# Substitutions in a minibinder against an NmrA-like protein

The target is an NmrA-like family protein, and the binder is a helical miniprotein of 64 residues.

Target sequence: MNVLIAGSHGQVGRHATRILAESDHGARGMVRAESQSPDITDLGAEPVVADLTGDVSHAVEGIDAIIFAAGSGGEDVWGVDRDGAITLIEAAEAEGIERFVMLSSINADRPENSPEALREYLRAKAEADEDLRESDLTHTIVRPGPLTNEDGTGRIRTGTDLERDDVEIPREDVARTLVAALGAESTYGETFELAAGDESIEEALQAPLDG

Starting binder: MAEPGDFEYVFRRFWELKNRERAEAGLPPLTDEEMAEALAEDWKRLGFNVEFYRETAAEVLARR

Predicted structure:
């Protein structure tokens, strides 16, 4: 598949871009500024300059699937994290792209029953997730717990309401999961929580989700 | 840009919210230690791993 990564220069997005570039997939990495393009080329992918707050139609030309891993770092959760996702969903529908994998967050199903610092962000992600579910796209929504910078182990667990006391996960394993979800039919139309665990990513994604 | 689960983002946002509330109540801003403890208590109340966040907060505060 020719895959577009929105947020390709981000901490999860860089891992996803590298993993795609090392695979049989084609990788197109969206960046906000031309100065970021060499970093995407160095990862082995094709850069495209597009701003999620503007027109992205050129970025989706010839694309088969999208991974949305973009975020504003809290600077503009409504404009980037929500509206940027919606913009790309609409561009995908207009281009006839069917596959869309969303990097969401644990607790996006319950923003008001969440840590105070995350509530506004989770409301924005909840709205983006709902827009994706209501779209014509074959979606997967991945809701990882708190992200760490440790090396990935390649071992995860999934669920619909994981115990919150052990839900941390390395960014590298989140990226591996997003890429693996692209062709994992068991994840089509699904939303799941994601944490570090004891199963290989392939096994965890093939298994029936509990709940 | 920070991503979901990025502790620096979480700490910064919590700092902003708490000190805004305190300013509105006419109170001085929290000290770094008070802020780290308030963050830990917020997450602990919801069942999250307090030890992970307390250790991470200490690292962030040491850099400031």
């Amino acid at each position: 598949m020719n895959v577009l990564i929105a947020g390709s220069h981000g901490q999860v997005g860089r891992h996803a871009t590298r993993i795609l570039a090392e695979s049989d997939h084609g990788a197109r990495g969206m960046v906000r500024a031309e100065s970021q393009s060499p970093d995407i080329t160095d990862l082995g992918a094709e850069p495209v300059v597009a701003d999620l707050t503007g027109d992205v139609s050129h970025a989706v030309e010839g694309i088969d699937a999208i991974i949305f891993a973009a975020g504003s770092g809290g600077e503009d959760v409504w404009g980037v994290d929500r509206d940027g996702a919606i913009t790309l969903i609409e561009a995908a529908e207009a281009e006839g792209i069917e596959r869309f994998v969303m990097l969401s967050s644990i607790n996006a199903d319950r923003p008001e029953n969440s840590p105070e610092a995350l509530r506004e962000y989770l409301r924005a992600k909840a709205e983006a997730d709902e827009d994706l579910r209501e779209s014509d796209l074959t979606h997967t929504i991945v809701r990882p717990g708190p992200l760490t910078n440790e090396d990935g182990t390649g071992r995860i667990r999934t669920g619909t309401d994981l115990e919150r006391d052990d839900v941390e996960i390395p960014r590298e394993d989140v990226a591996r999961t997003l890429v693996a979800a692209l062709g994992a039919e068991s994840t089509y139309g699904e939303t799941f929580e994601l944490a570090a665990g004891d199963e290989s990513i392939e096994e965890a994604l093939q298994a029936p989700l509990d709940g | 840009m920070a991503e979901p689960g990025d502790f620096e983002y979480v700490f910064r946002r919590f700092w902003e919210l708490k000190n805004r509330e305190r300013a509105e109540a006419g109170l001085p801003p929290l000290t770094d230690e008070e802020m780290a403890e308030a963050l830990a208590e917020d997450w602990k109340r919801l069942g999250f791993n307090v030890e992970f966040y307390r250790e991470t907060a200490a690292e962030v505060l040491a850099r400031r």

The target's site includes a helical stretch (E116 to Y121), the adjoining S114 and P115, and loops bearing Q11, G73, G74, P146 and R164 to E168. All structures and outcomes here come from computer prediction, not from experiment. Every substitution is in the binder, and each mutant is compared with the working design, the best so far.

1. D42G, in helix 2, ranks far lower. D42 hydrogen-bonds to the backbone of target E116, despite lying near that residue's negative side chain. The mutant cannot be placed reliably on the target. Glycine removes the bonding side chain and favors helices poorly, and either effect could contribute.

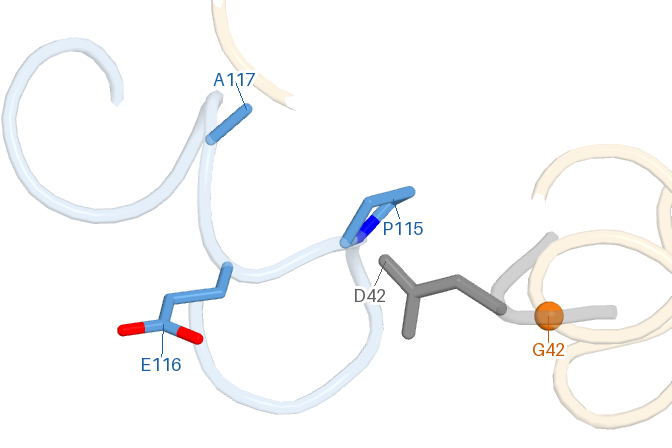
D42G near target P115, E116 and A117, with the old side chain gray, the new one orange and target residues blue. Each close-up shows one of several predicted models, with close polar atoms joined by dashes; the discussion ignores those that don't recur across predictions.

2. Y9F and E21R in helix 1, with L46S in helix 2, leave computed binding about the same. R21 replaces a like-charge approach to target E116 with a salt bridge. However, F9 trades target L118 for E75, and S46 keeps only target P115, losing N113 and S114. Gains and losses may cancel, and the starting binder remains the working design.

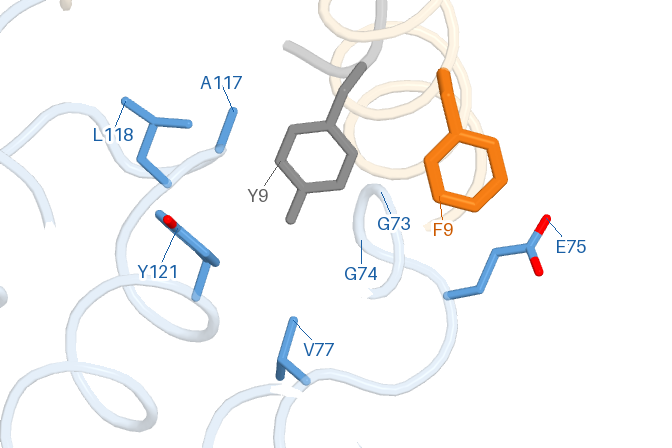
Y9F with target G73, G74, E75 and L118.

3. F52R, in helix 3, is predicted to be tolerated, with no clear gain. F52 rests against target T148 and E168, whereas arginine gives up T148 and forms a salt bridge with E168. Elsewhere, binder L17 loses contact with target E116. The substitution is not kept.

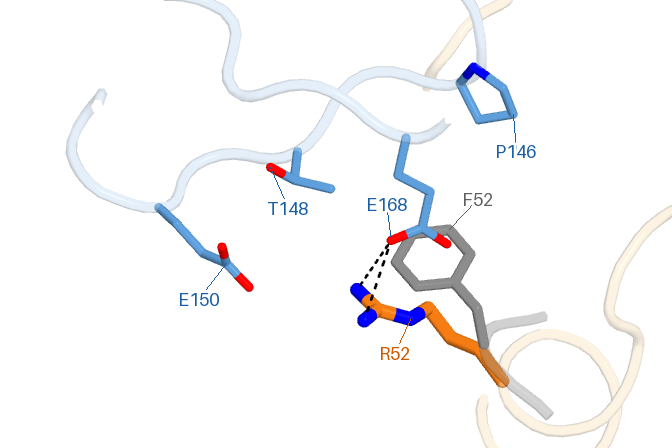
F52R near target T148 and E168.

4. With F7I in helix 1 and L39G and L46A in helix 2, computed binding goes up sharply. F7 has no lasting target contact, but I7 reaches target P146, as binder W43 now does too. The smaller A46 releases target N113 while retaining S114 and P115, and position 39 stays off the interface. Binder P4 also settles against target G73 and G74. A closer nonpolar fit around target P146 may explain the gain, though no single substitution can be credited. All three enter the working design.

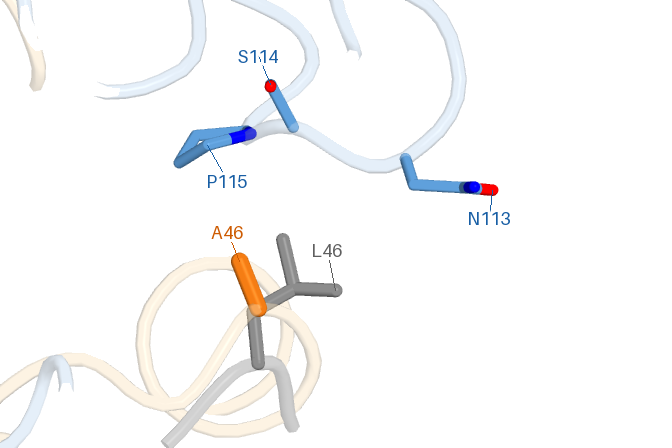
L46A beside target N113, S114 and P115.

5. P4I and G5E in the N-terminal loop, together with A46D, are predicted to be severely damaging. I4 keeps proline's partners, target G73, G74 and Y121, and D46 gains salt bridges to target R110 and R164. But position 5 exchanges its backbone hydrogen bond with target L147 for a bond to S105, position 46 leaves target P115, and binder I7 leaves target P146. The new charge pairs apparently cannot compensate for the disturbed fit.

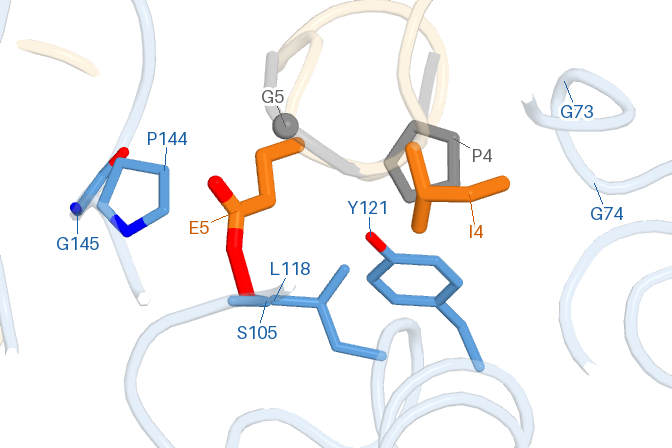
P4I and G5E with target G73, G74, S105 and Y121.

6. The mutant combining P4V, Y9W and A57M ranks lower. W9 spreads over more of the target than tyrosine does, adding Y121 and a hydrogen bond to the G73 backbone. V4, however, only grazes target L118 and Y121, and binder E3 loses its hydrogen bond to target Q11. Position 57, in helix 3, has no stable contact either way. Loosening of the N-terminal loop plausibly outweighs what tryptophan adds.

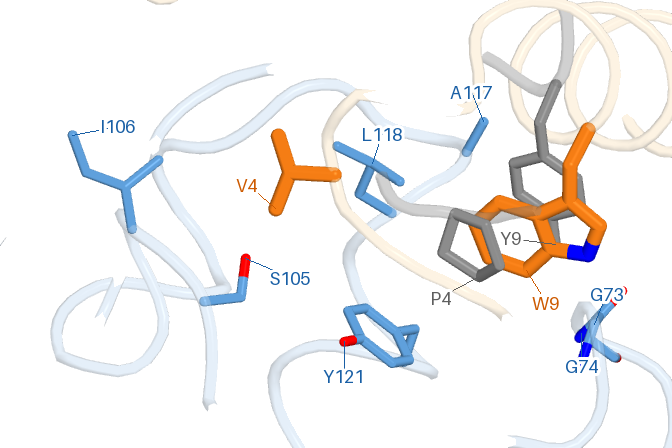
Y9W and P4V with target G73, G74, L118 and Y121.

7. K18A, in helix 1, sends computed binding steeply down. K18 forms a salt bridge with target E116, which alanine cannot reach, and binder E3 also loses its bond to target Q11. Because binder E21 and D42 both lie near target E116, the lysine probably offsets a cluster of negative charge as well as supplying an ion pair.

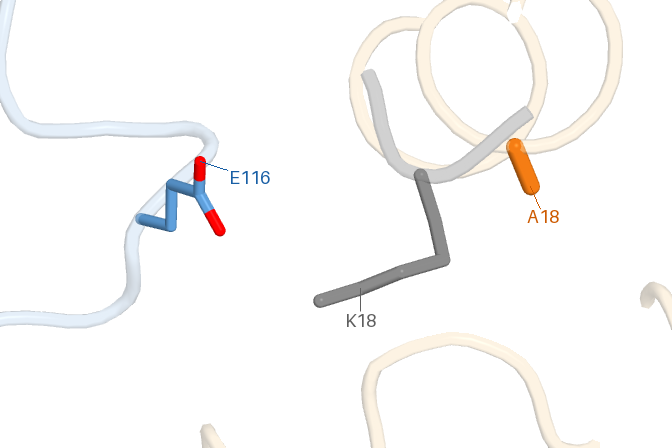
K18A opposite target E116.

8. Y9H, D42V and F48Y together rank far lower. In the working design, Y9 touches target G74 and L118, and D42 bonds to the target's E116 backbone. F48, in the loop after helix 2, nestles among target I106, N107, P115, P146, R164 and V167. The mutant has no trustworthy bound position, so its contacts cannot be read. Valine, like glycine in mutant 1, lacks a hydrogen-bonding side chain at position 42, but the other substitutions may share responsibility.

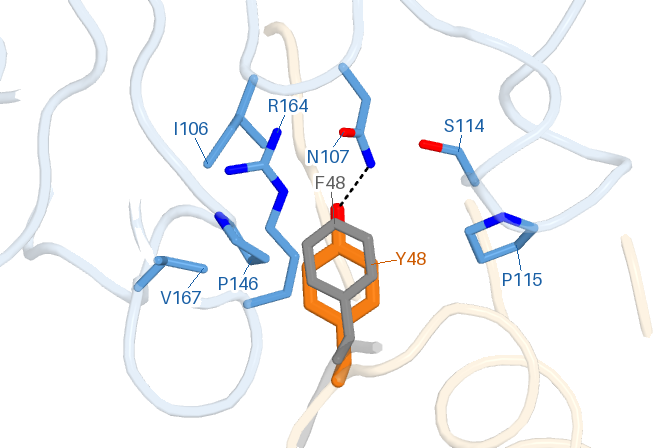
F48Y among target I106, N107, P115, P146, R164 and V167.

9. F52R, now made in the working design from mutant 4, is predicted to be advantageous. Arginine again gives up target T148 and pairs with E168, an acidic partner that suits its positive charge. This time binder L17 keeps its contact, and binder E3 gains packing against target Q11. The local exchange matches that in mutant 3, so the benefit seems to depend on the surrounding sequence. R52 joins the working design.

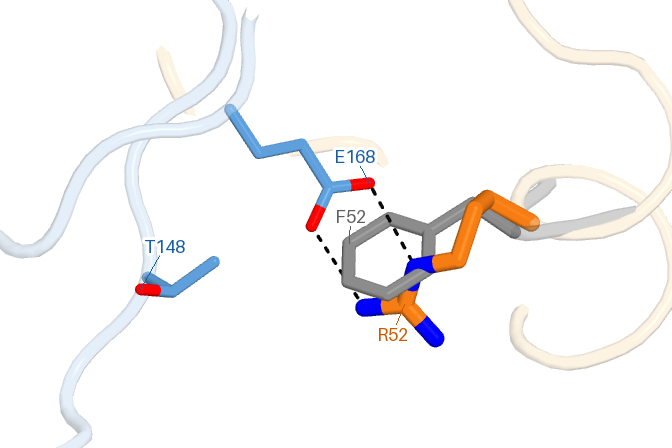
F52R with target T148 and E168.

10. Computed binding goes down heavily with P4M, D42E and F48L. E42 preserves the contacts of aspartate. L48, though, reaches only target P146 and R164, leaving much of phenylalanine's pocket untouched. M4 shifts from target G73 to L118, while binder Y9 loses target G74 and L118. The lost packing around positions 4 and 48 is a likelier cause than the longer acid.

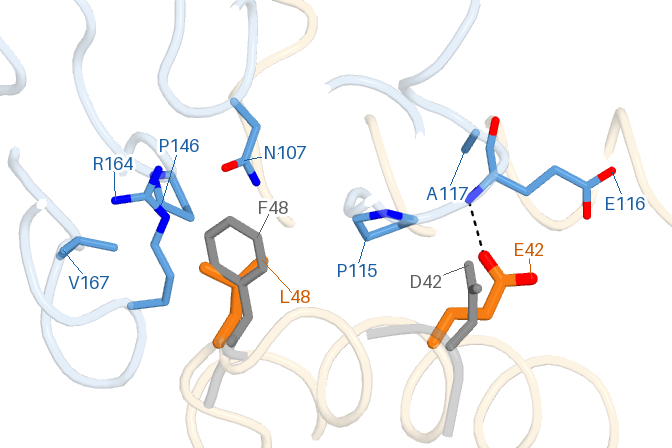
F48L and D42E with target P115, E116, P146, R164 and V167.

11. V10T and L17Y in helix 1, with G47A in the loop after helix 2, are predicted to be highly damaging. The more polar T10 keeps target L118 but loses A117. Y17 still touches target E116, and A47 retains the backbone bond to target D165. The broader losses lie elsewhere: binder K18 no longer pairs with target E116, and binder P4 leaves target G73 and G74. Which substitution causes these shifts is unclear.

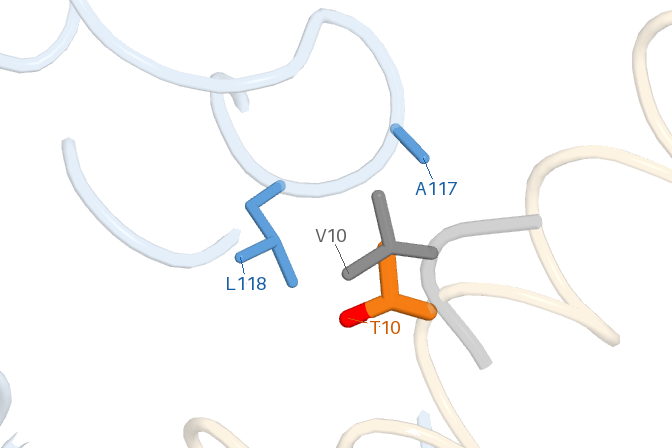
V10T beside target A117 and L118.

12. P4S ranks lower. Proline lies against target G73, G74 and Y121, whereas serine merely brushes target Q11, G73 and R171. New backbone hydrogen bonds appear nearby, but binder I7 loses target P146 and binder Y9 loses target G74. This lone substitution suggests that proline's rigid, nonpolar ring both fits the surface and positions its neighbors.

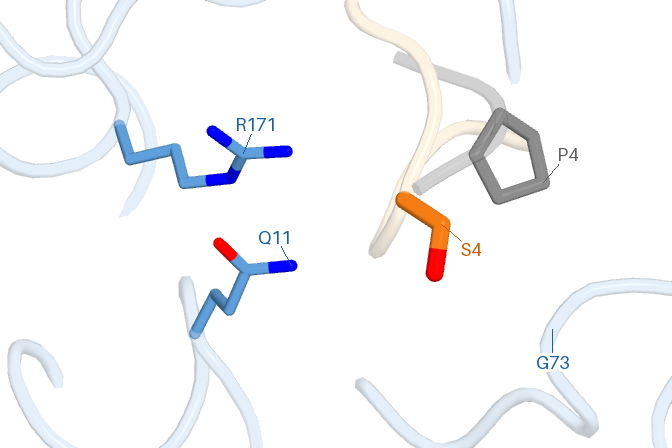
P4S near target Q11, G73 and R171, with the old binder superimposed on the new pose.

13. F14D, in helix 1, lowers computed binding. F14 has only slight contact with target E116 and A117, and D14 only with A117. Yet binder K18 loses its salt bridge to target E116, and binder A46 loses target S114. An extra negative charge one turn from K18 may compete for the lysine, or removing the ring may loosen the binder's own packing.

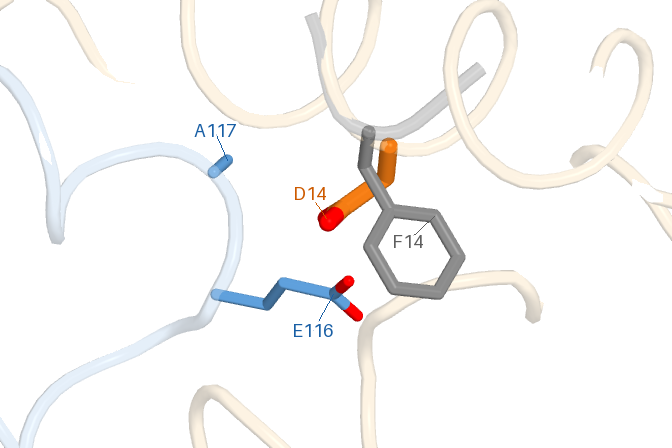
F14D near target E116 and A117.

14. The combination of P4E, I7T and R13K ranks much lower. E4 hydrogen-bonds to the backbone of target G73 and G74 but brings its charge close to target D81. T7 barely reaches target P146. In helix 1, K13 keeps target A117 but loses arginine's salt bridge to target E120, so retaining the charge does not retain the interaction. Each substitution has a plausible cost, and these cannot be separated.

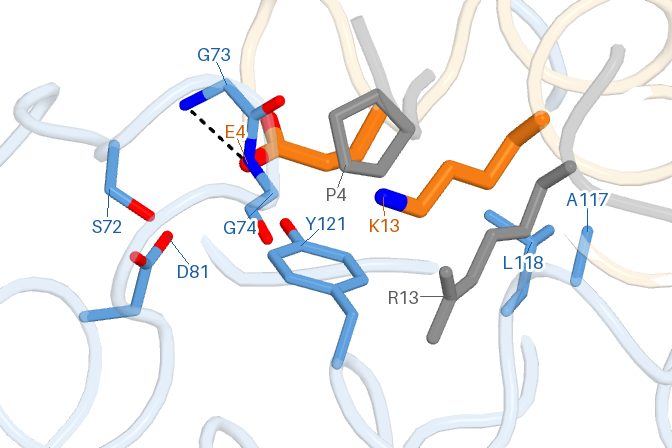
P4E and R13K with target G73, G74, D81, A117 and Y121.

15. M1N leaves the ranking essentially unchanged. Both residues bond to target Q11 through their backbone, which probably explains why the side chain matters little. Binder E3 loses its packing against target Q11 without evident cost, and the working design stays as it is.

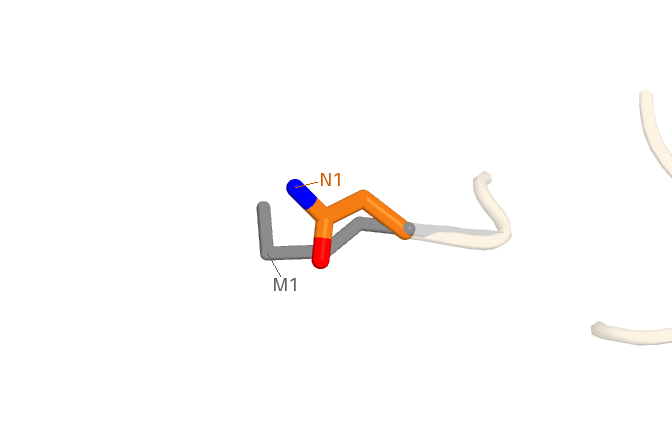
M1N, with no target residue close enough to be drawn.

The best design is mutant 9, carrying F7I, L39G, L46A and F52R. It ranks far higher than the starting binder, and its interface is predicted with confidence.

Final binder: MAEPGDIEYVFRRFWELKNRERAEAGLPPLTDEEMAEAGAEDWKRAGFNVERYRETAAEVLARR

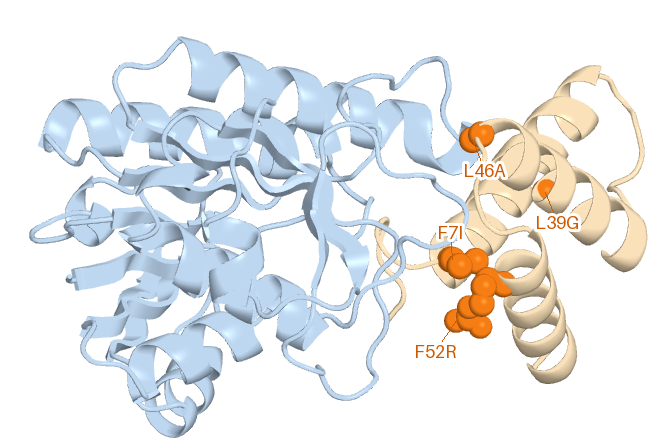
The final complex, with the target pale blue, the binder pale orange and side chains that differ from the start as orange spheres.

The predictions favor a binder that combines close nonpolar packing with well-placed charges. Single substitutions give the clearest support for proline at position 4 against target G73, G74 and Y121, lysine at 18 paired with target E116, and a hydrogen-bonding side chain such as aspartate at 42. Arginine at 52, opposite target E168, helps once the substitutions at 7, 39 and 46 are present.

Combined substitutions point less firmly to isoleucine at 7 against target P146, a small residue at 46 against target P115, phenylalanine in the pocket at 48, and arginine at 13 reaching target E120. Binder Y9 and V10 cover target L118, G5 and G47 make backbone bonds, and E3 and D6 pair with target R171. The side chain at position 1 appears flexible in its requirements.

The predictions disfavor replacing P4, stripping the side chains from K18 or D42, and putting an acid at 14, near target E116. They also caution against adding hydrogen bonds or salt bridges at the expense of the existing fit.